# Side-chain swaps in a minibinder against a bacterial protein

The target is a bacterial pyridoxamine 5'-phosphate oxidase N-terminal domain-containing protein.

Target sequence: MNQLISKIIQHEGAATIVTYSGGEPHLTATWNSYIELDKTGQLLIPAGGYHKTESNINSGSKLIMLIASKEVAGKQGMGTGLRLTGSAVFVAEGNVFNKTKNRFNWARAVLVFTVEKIEQLI

Starting binder sequence: SEEEEERELIERIMDKVEELAKELIKKAEEGDEEDFPPMNEEQKKDMKDEFKLVIELFKEEAEES

Here is the predicted structure of the unmutated complex.
Amino acid sequence: MNQLISKIIQHEGAATIVTYSGGEPHLTATWNSYIELDKTGQLLIPAGGYHKTESNINSGSKLIMLIASKEVAGKQGMGTGLRLTGSAVFVAEGNVFNKTKNRFNWARAVLVFTVEKIEQLI
Amino acid sequence: SEEEEERELIERIMDKVEELAKELIKKAEEGDEEDFPPMNEEQKKDMKDEFKLVIELFKEEAEES
């Protein structure tokens, strides 16, 4: 499972991040190349804005992420897409944040996404 | 319950990957810097193109089923 995530994010693409409050979804995006899979299986995403996403998370929203690549084989042919669901926190200090800030100087925080469910859509 | 209803709503939204990608293309065109990484005009075009590829990818799978 982590191997498939790693394969997908090694190919540039656009990723979708969904959170919600009161049944109202909020959509944000990042680049596949900005997503880091750490040794514990968490996904690390630099956050410049994302304030509504953070507000939704702080109010109890799960995080849903869609990642895809045409260059990774899927269920029935070339190209695959995953739906990742889990919990997330925004981290604005410490070693993980400092490393992210060094790479992305515009980052105010790191979105740390703990994946709880993986669904291969294609 | 409220939790079940919210979960079902989110699942219905997530079942529409093409619609999500189209919405993000529109947001990128409108210049919403809050919901995207910092991007110049070329990068905005590239991200829109990547979401268009997502749309095409999901259309191909639907046609082959």
């Amino acid at each position: 499972m982590n191997q498939l995530i790693s394969k997908i994010i090694q190919h540039e693409g656009a990723a979708t991040i969904v959170t919600y409050s009161g049944g109202e979804p909020h959509l944000t995006a990042t680049w596949n190349s900005y997503i880091e899979l750490d040794k514990t299986g968490q996904l690390l995403i630099p956050a410049g804005g994302y304030h509504k996403t953070e507000s939704n998370i702080n109010s109890g929203s799960k995080l849903i992420m869609l990642i895809a690549s045409k260059e990774v084989a899927g269920k029935q042919g070339m190209g695959t897409g995953l739906r990742l669901t889990g919990s997330a926190v925004f981290v604005a200090e410490g070693n993980v944040f400092n490393k992210t800030k060094n790479r992305f100087n515009w980052a105010r925080a790191v979105l740390v996404f703990t994946v709880e469910k993986i669904e291969q859509l294609i | 319950s409220e939790e079940e209803e919210e979960r079902e709503l989110i699942e219905r939204i997530m079942d529409k990957v093409e619609e999500l990608a189209k919405e993000l293309i529109k947001k990128a065109e409108e210049g919403d810097e809050e919901d995207f990484p910092p991007m110049n005009e070329e990068q905005k075009k590239d991200m829109k193109d990547e979401f268009k590829l997502v749309i095409e990818l999901f259309k191909e799978e639907a046609e082959e089923s």

All structures and effects on binding are computed estimates, plausible but never measured.

## Trial 1: L9M

Leu9, in the binder's first helix, rests against target Gly23. The swap L9M is predicted to leave binding about the same, so the starting design remains the reference, the best design so far. Methionine touches the same glycine, suggesting that either nonpolar side chain serves.

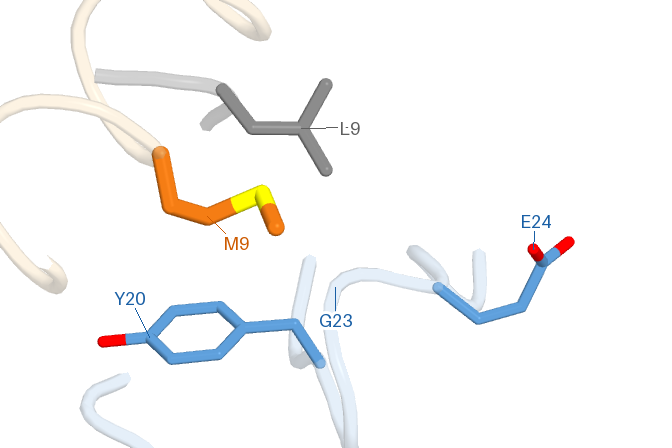
L9M near target Tyr20, Gly23 and Glu24, with the old side chain gray, the new one orange and target residues blue. In every panel, a dashed line is a polar contact in that particular model; only those that persist from model to model count as bonds in the text.

## Trial 2: L57Q

In the binder's second helix, Leu57 contacts target Gly79 and Ile122. L57Q is predicted to impair binding and is dropped. Glutamine keeps Ile122 but loses Gly79, and its polar amide probably suits this nonpolar patch less well.

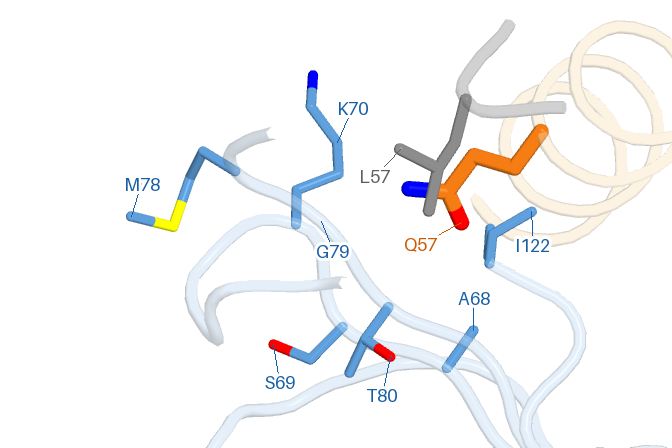
L57Q with target Gly79, Ile122 and nearby residues.

## Trial 3: E23D and P38I

Binder Glu23 lies against target Leu27, while Pro38, in the loop between the helices, meets target Trp106. Together the swaps impair predicted binding, and the reference stands. Ile38 still reaches Trp106, but the shorter Asp23 has no stable contact. That loss or a loop loosened by removing proline could be responsible.

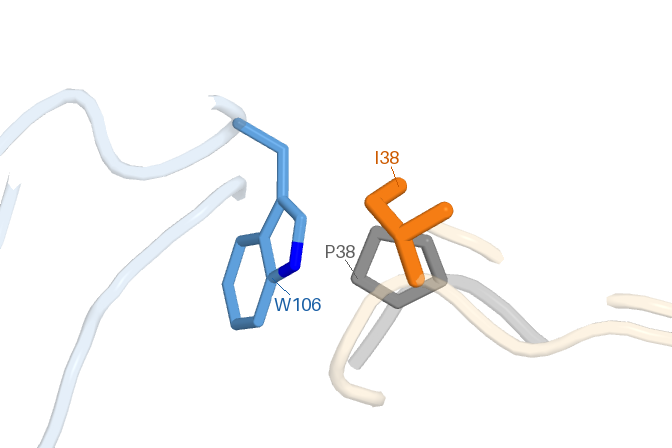
P38I beside target Trp106.

## Trial 4: F51V

Phe51, in the binder's second helix, covers target Ala14, Ala15 and Ala29. F51V is predicted to improve binding and gives a new reference. Valine only grazes Ala14 and Ala29, while binder Glu11 gains a salt bridge to target Arg83. Less bulk may let the binder settle better; the bridge alone is a doubtful explanation, since it also appears with L57Q.

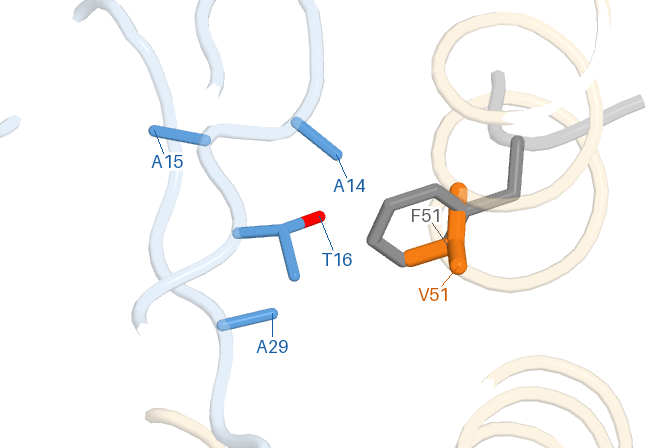
F51V facing target Ala14, Ala15, Thr16 and Ala29.

## Trial 5: D46M

Binder Asp46, also in the second helix, touches target Trp31. With D46M, predicted binding is essentially unchanged, and the swap is not kept. Methionine retains Trp31 and adds target Glu12, but the extra contact brings no evident benefit.

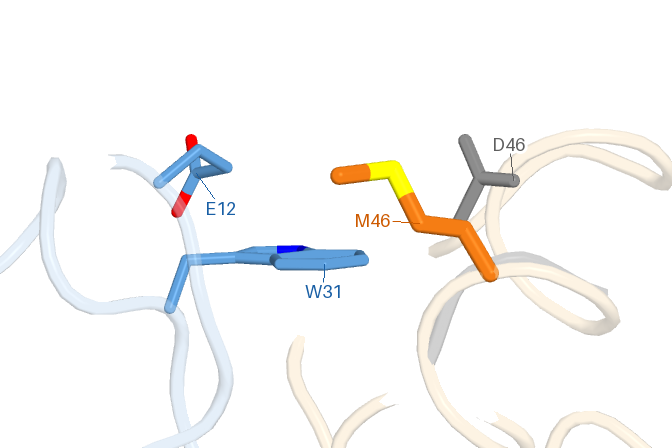
D46M next to target Glu12 and Trp31.

## Trial 6: F36A

The binder's loop places Phe36 against target Ala29. F36A is predicted to impair binding severely, so phenylalanine stays. Alanine loses Ala29 and merely brushes target Thr28, Gly49 and Tyr50. A methyl group is probably too small to fill this space and brace the loop.

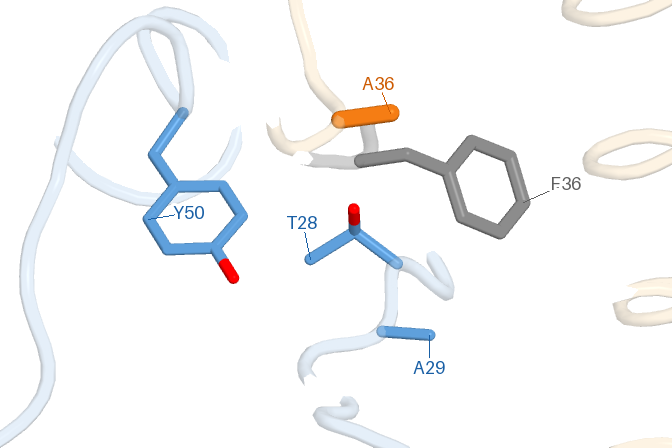
F36A near target Thr28, Ala29 and Tyr50.

## Trial 7: M14K and V54A

Binder Met14 contacts target Ile64, Leu66 and Arg83, and binder Val54 reaches Leu66 from the other helix. The pair of swaps is predicted to impair binding and is discarded. Lys14 brings a positive charge close to Arg83, which loses its salt bridge to binder Glu11, and Ala54 only skims target Ala14. Repulsion and lost packing on Leu66 are both plausible causes.

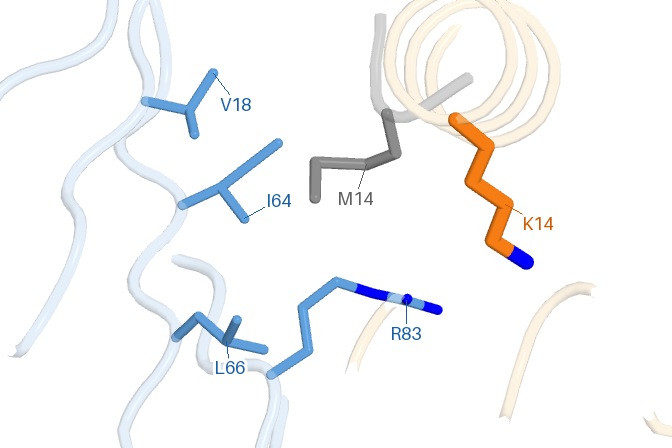
M14K among target Val18, Ile64, Leu66 and Arg83.

## Trial 8: L53Y and E61A

On the binder's second helix, Leu53 touches target Lys70, whereas Glu61 has no lasting contact in the reference. Predicted binding improves, and both swaps are carried forward. Tyr53 spans target Ala68 and Lys70, and Ala61 meets target Leu121. The broader ring may help, as may removing a charge beside a leucine, but the trial cannot separate them.

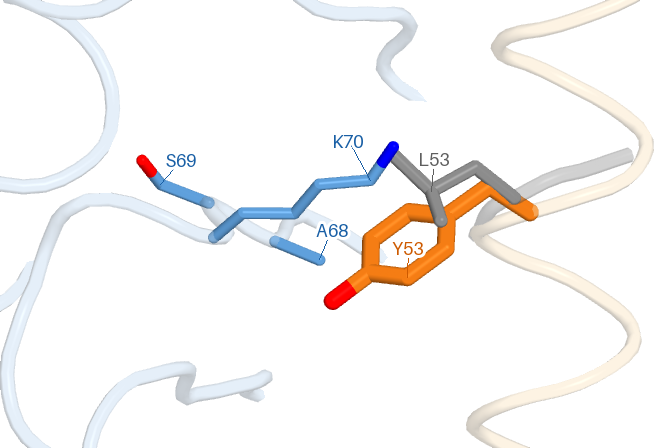
L53Y alongside target Ala68, Ser69 and Lys70.

## Trial 9: F58Y

Binder Phe58, in the same helix, sits against target Leu66 and Leu121. F58Y is predicted to improve binding and joins the reference. Tyrosine preserves those contacts while also touching and hydrogen bonding to target Arg83. The added hydroxyl likely explains the gain, giving arginine a partner at no cost in packing.

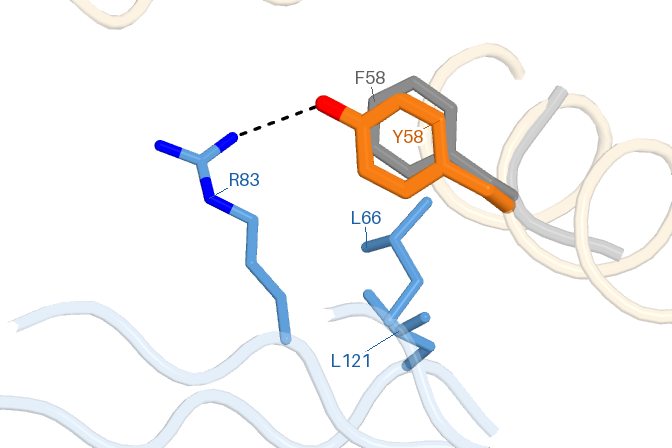
F58Y with target Leu66, Arg83 and Leu121.

## Trial 10: V17M

Val17, in the binder's first helix, contacts target Val18. V17M makes little difference to predicted binding, so valine remains. Methionine extends to target Leu27, but binder Ile10, Ile13 and Lys16 lose contacts, which may cancel the gain.

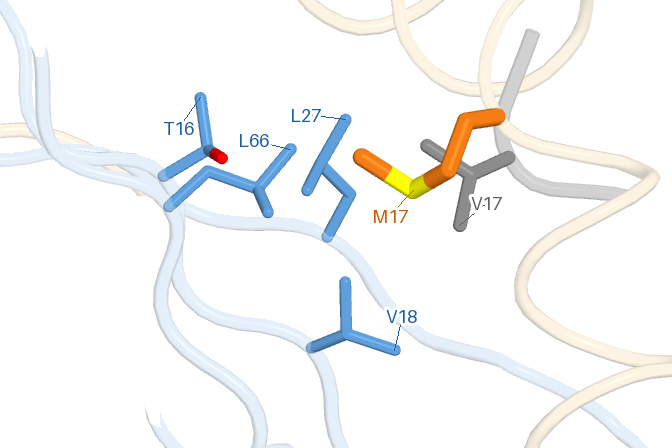
V17M near target Thr16, Val18, Leu27 and Leu66.

## Trial 11: I13K

One helical turn away, binder Ile13 nestles against target Tyr20, Gly23 and Pro25. The prediction is that I13K greatly impairs binding, and the reference holds. Lysine keeps only Tyr20, and binder Leu9 and Ile10 lose touch with that ring. A flexible, charged side chain in this largely nonpolar spot seems to unseat the surrounding helix.

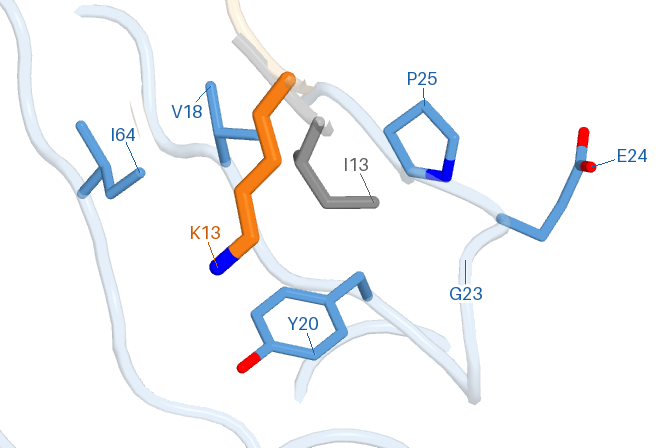
I13K beside target Tyr20, Gly23, Pro25 and their neighbors.

## Trial 12: I10T

Binder Ile10 lies among target Tyr20, Lys62 and Ile64. I10T is predicted to impair binding and is set aside. Threonine touches only Ile64; although branched like isoleucine, it is probably too short and polar to fit the whole site.

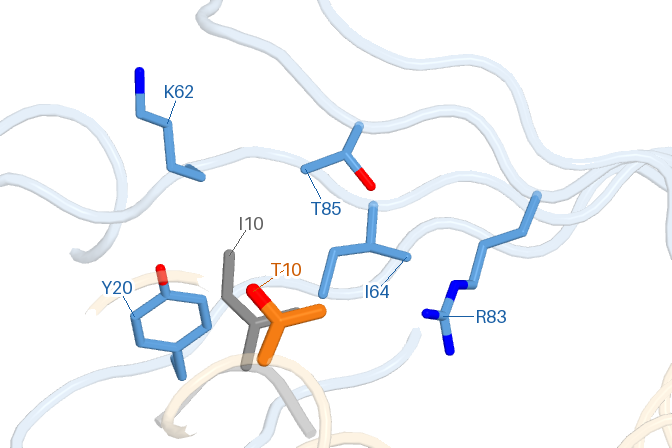
I10T with target Tyr20, Lys62, Ile64 and adjacent residues.

## Trial 13: F36M

This swap returns to binder Phe36 and its contact with target Ala29. Predicted binding holds about level, and the reference is unchanged. Methionine maintains the contact that alanine loses, suggesting that the position needs nonpolar bulk but not necessarily a ring.

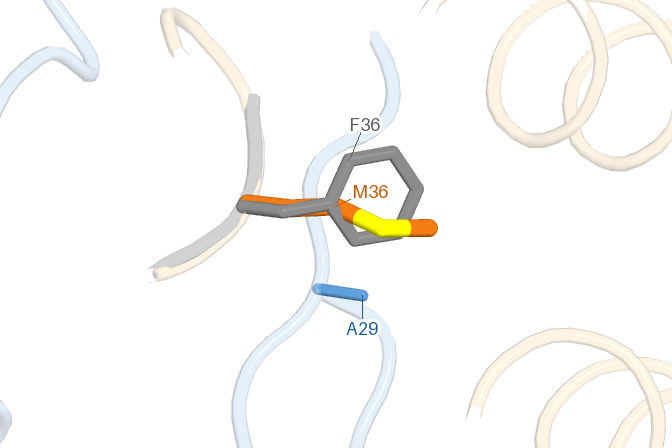
F36M against target Ala29.

## Trial 14: L20A, D35K and E50G

Binder Leu20 touches target Pro25 and Leu27, and binder Glu50 touches target Gly13 and Ala14. In the loop, Asp35 hydrogen bonds to target His26, rests on Thr28 and pairs backbones with Ala29. The combination is predicted to improve binding and becomes the reference.

Lys35 exchanges the His26 bond for one to the backbone of target Leu27, retaining the other contacts. Ala20 still meets Leu27, Gly50 scarcely reaches Ala14, and binder Met47 now contacts that alanine. Smaller side chains may allow a closer fit, though no single swap can be credited.

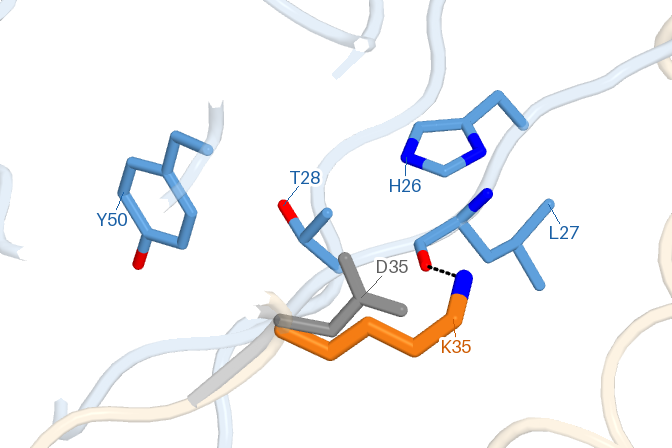
D35K near target His26, Leu27, Thr28 and Tyr50.

## Trial 15: I10W

Binder Ile10 still contacts target Tyr20, Lys62 and Ile64. I10W sharply impairs predicted binding and is rejected. Tryptophan retains only Ile64, and the salt bridge from binder Glu11 to target Arg83 disappears. Taken with I10T, this suggests a site suited to a medium-sized nonpolar side chain.

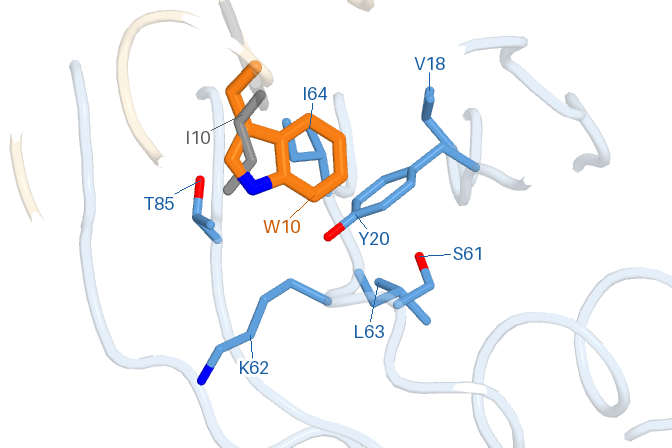
I10W amid target residues including Tyr20, Lys62 and Ile64.

## Trial 16: K35V

Binder Lys35 touches target Thr28 and hydrogen bonds to the backbones of Leu27 and Ala29. K35V is predicted to be roughly neutral for binding, so lysine stays. Valine loses the Leu27 bond but keeps the rest, while binder Glu34 regains contacts with target Gly49 and Tyr50. Backbone pairing may matter more here than side-chain identity.

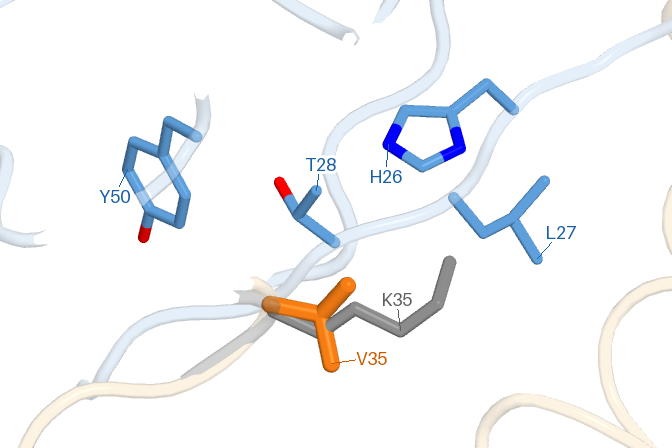
K35V beside target His26, Leu27, Thr28 and Tyr50.

## Trial 17: L9F, K16P and L24I

In the binder's first helix, Leu9 now meets target Tyr20, and Leu24 meets target Leu27 and Thr28. Lys16 hydrogen bonds to the backbone of target Gly23, forms a salt bridge with Glu24 and touches Pro25. These swaps are predicted to impair binding, and none is kept. Phe9 and Ile24 retain their partners, but Pro16 keeps only Pro25. Lost polar bonds and proline's tendency to break helices are likely causes, although K16P is not tested alone.

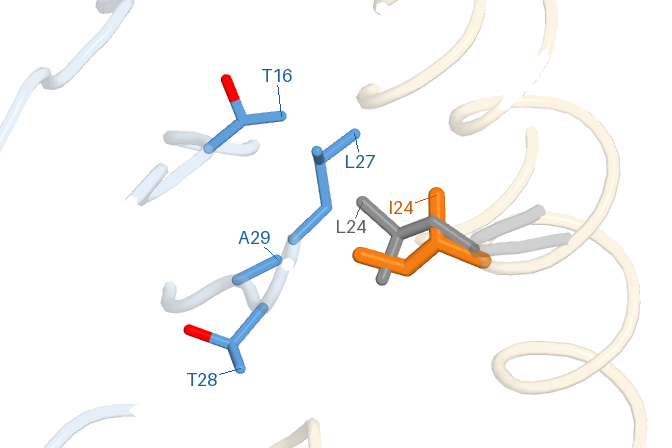
L24I near target Thr16, Leu27, Thr28 and Ala29.

## The final design

The best design comes from trial 14 and carries L20A, D35K, E50G, F51V, L53Y, F58Y and E61A. Together these are predicted to improve binding greatly over the start.

Final binder sequence: SEEEEERELIERIMDKVEEAAKELIKKAEEGDEEKFPPMNEEQKKDMKDGVKYVIELYKEAAEES

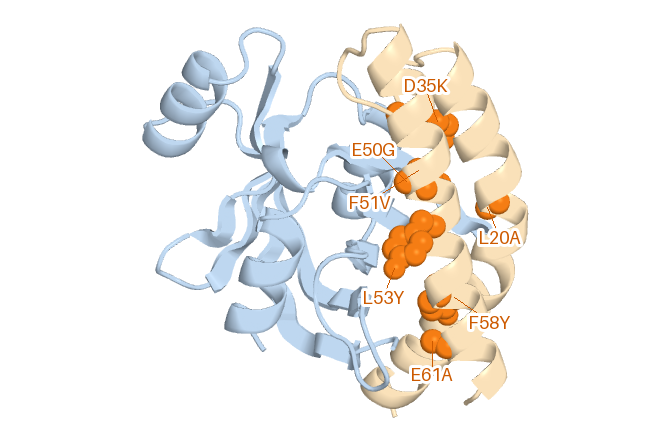
The final complex, with the target pale blue, the binder pale orange and side chains that differ from the start as orange spheres.

## What the predictions favor

On the binder's first helix, the predictions favor medium-sized nonpolar side chains: Ile10 and Ile13 around target Tyr20, and probably Met14 against target Ile64 and Leu66. In the loop, they favor phenylalanine or methionine at position 36, while position 35 tolerates varied side chains as its backbone pairs with target Ala29.

On the second helix, they favor Tyr58 bonding to target Arg83, nonpolar Leu57 against target Ile122, and valine over phenylalanine at position 51. Binder Tyr53 and small residues at positions 20, 50 and 61 are supported only in combination with other swaps.

The predictions argue against lysine at binder position 13, a small polar or very large residue at 10, alanine at 36 and glutamine at 57. Less certainly, they disfavor a positive charge beside target Arg83 and proline within the first helix.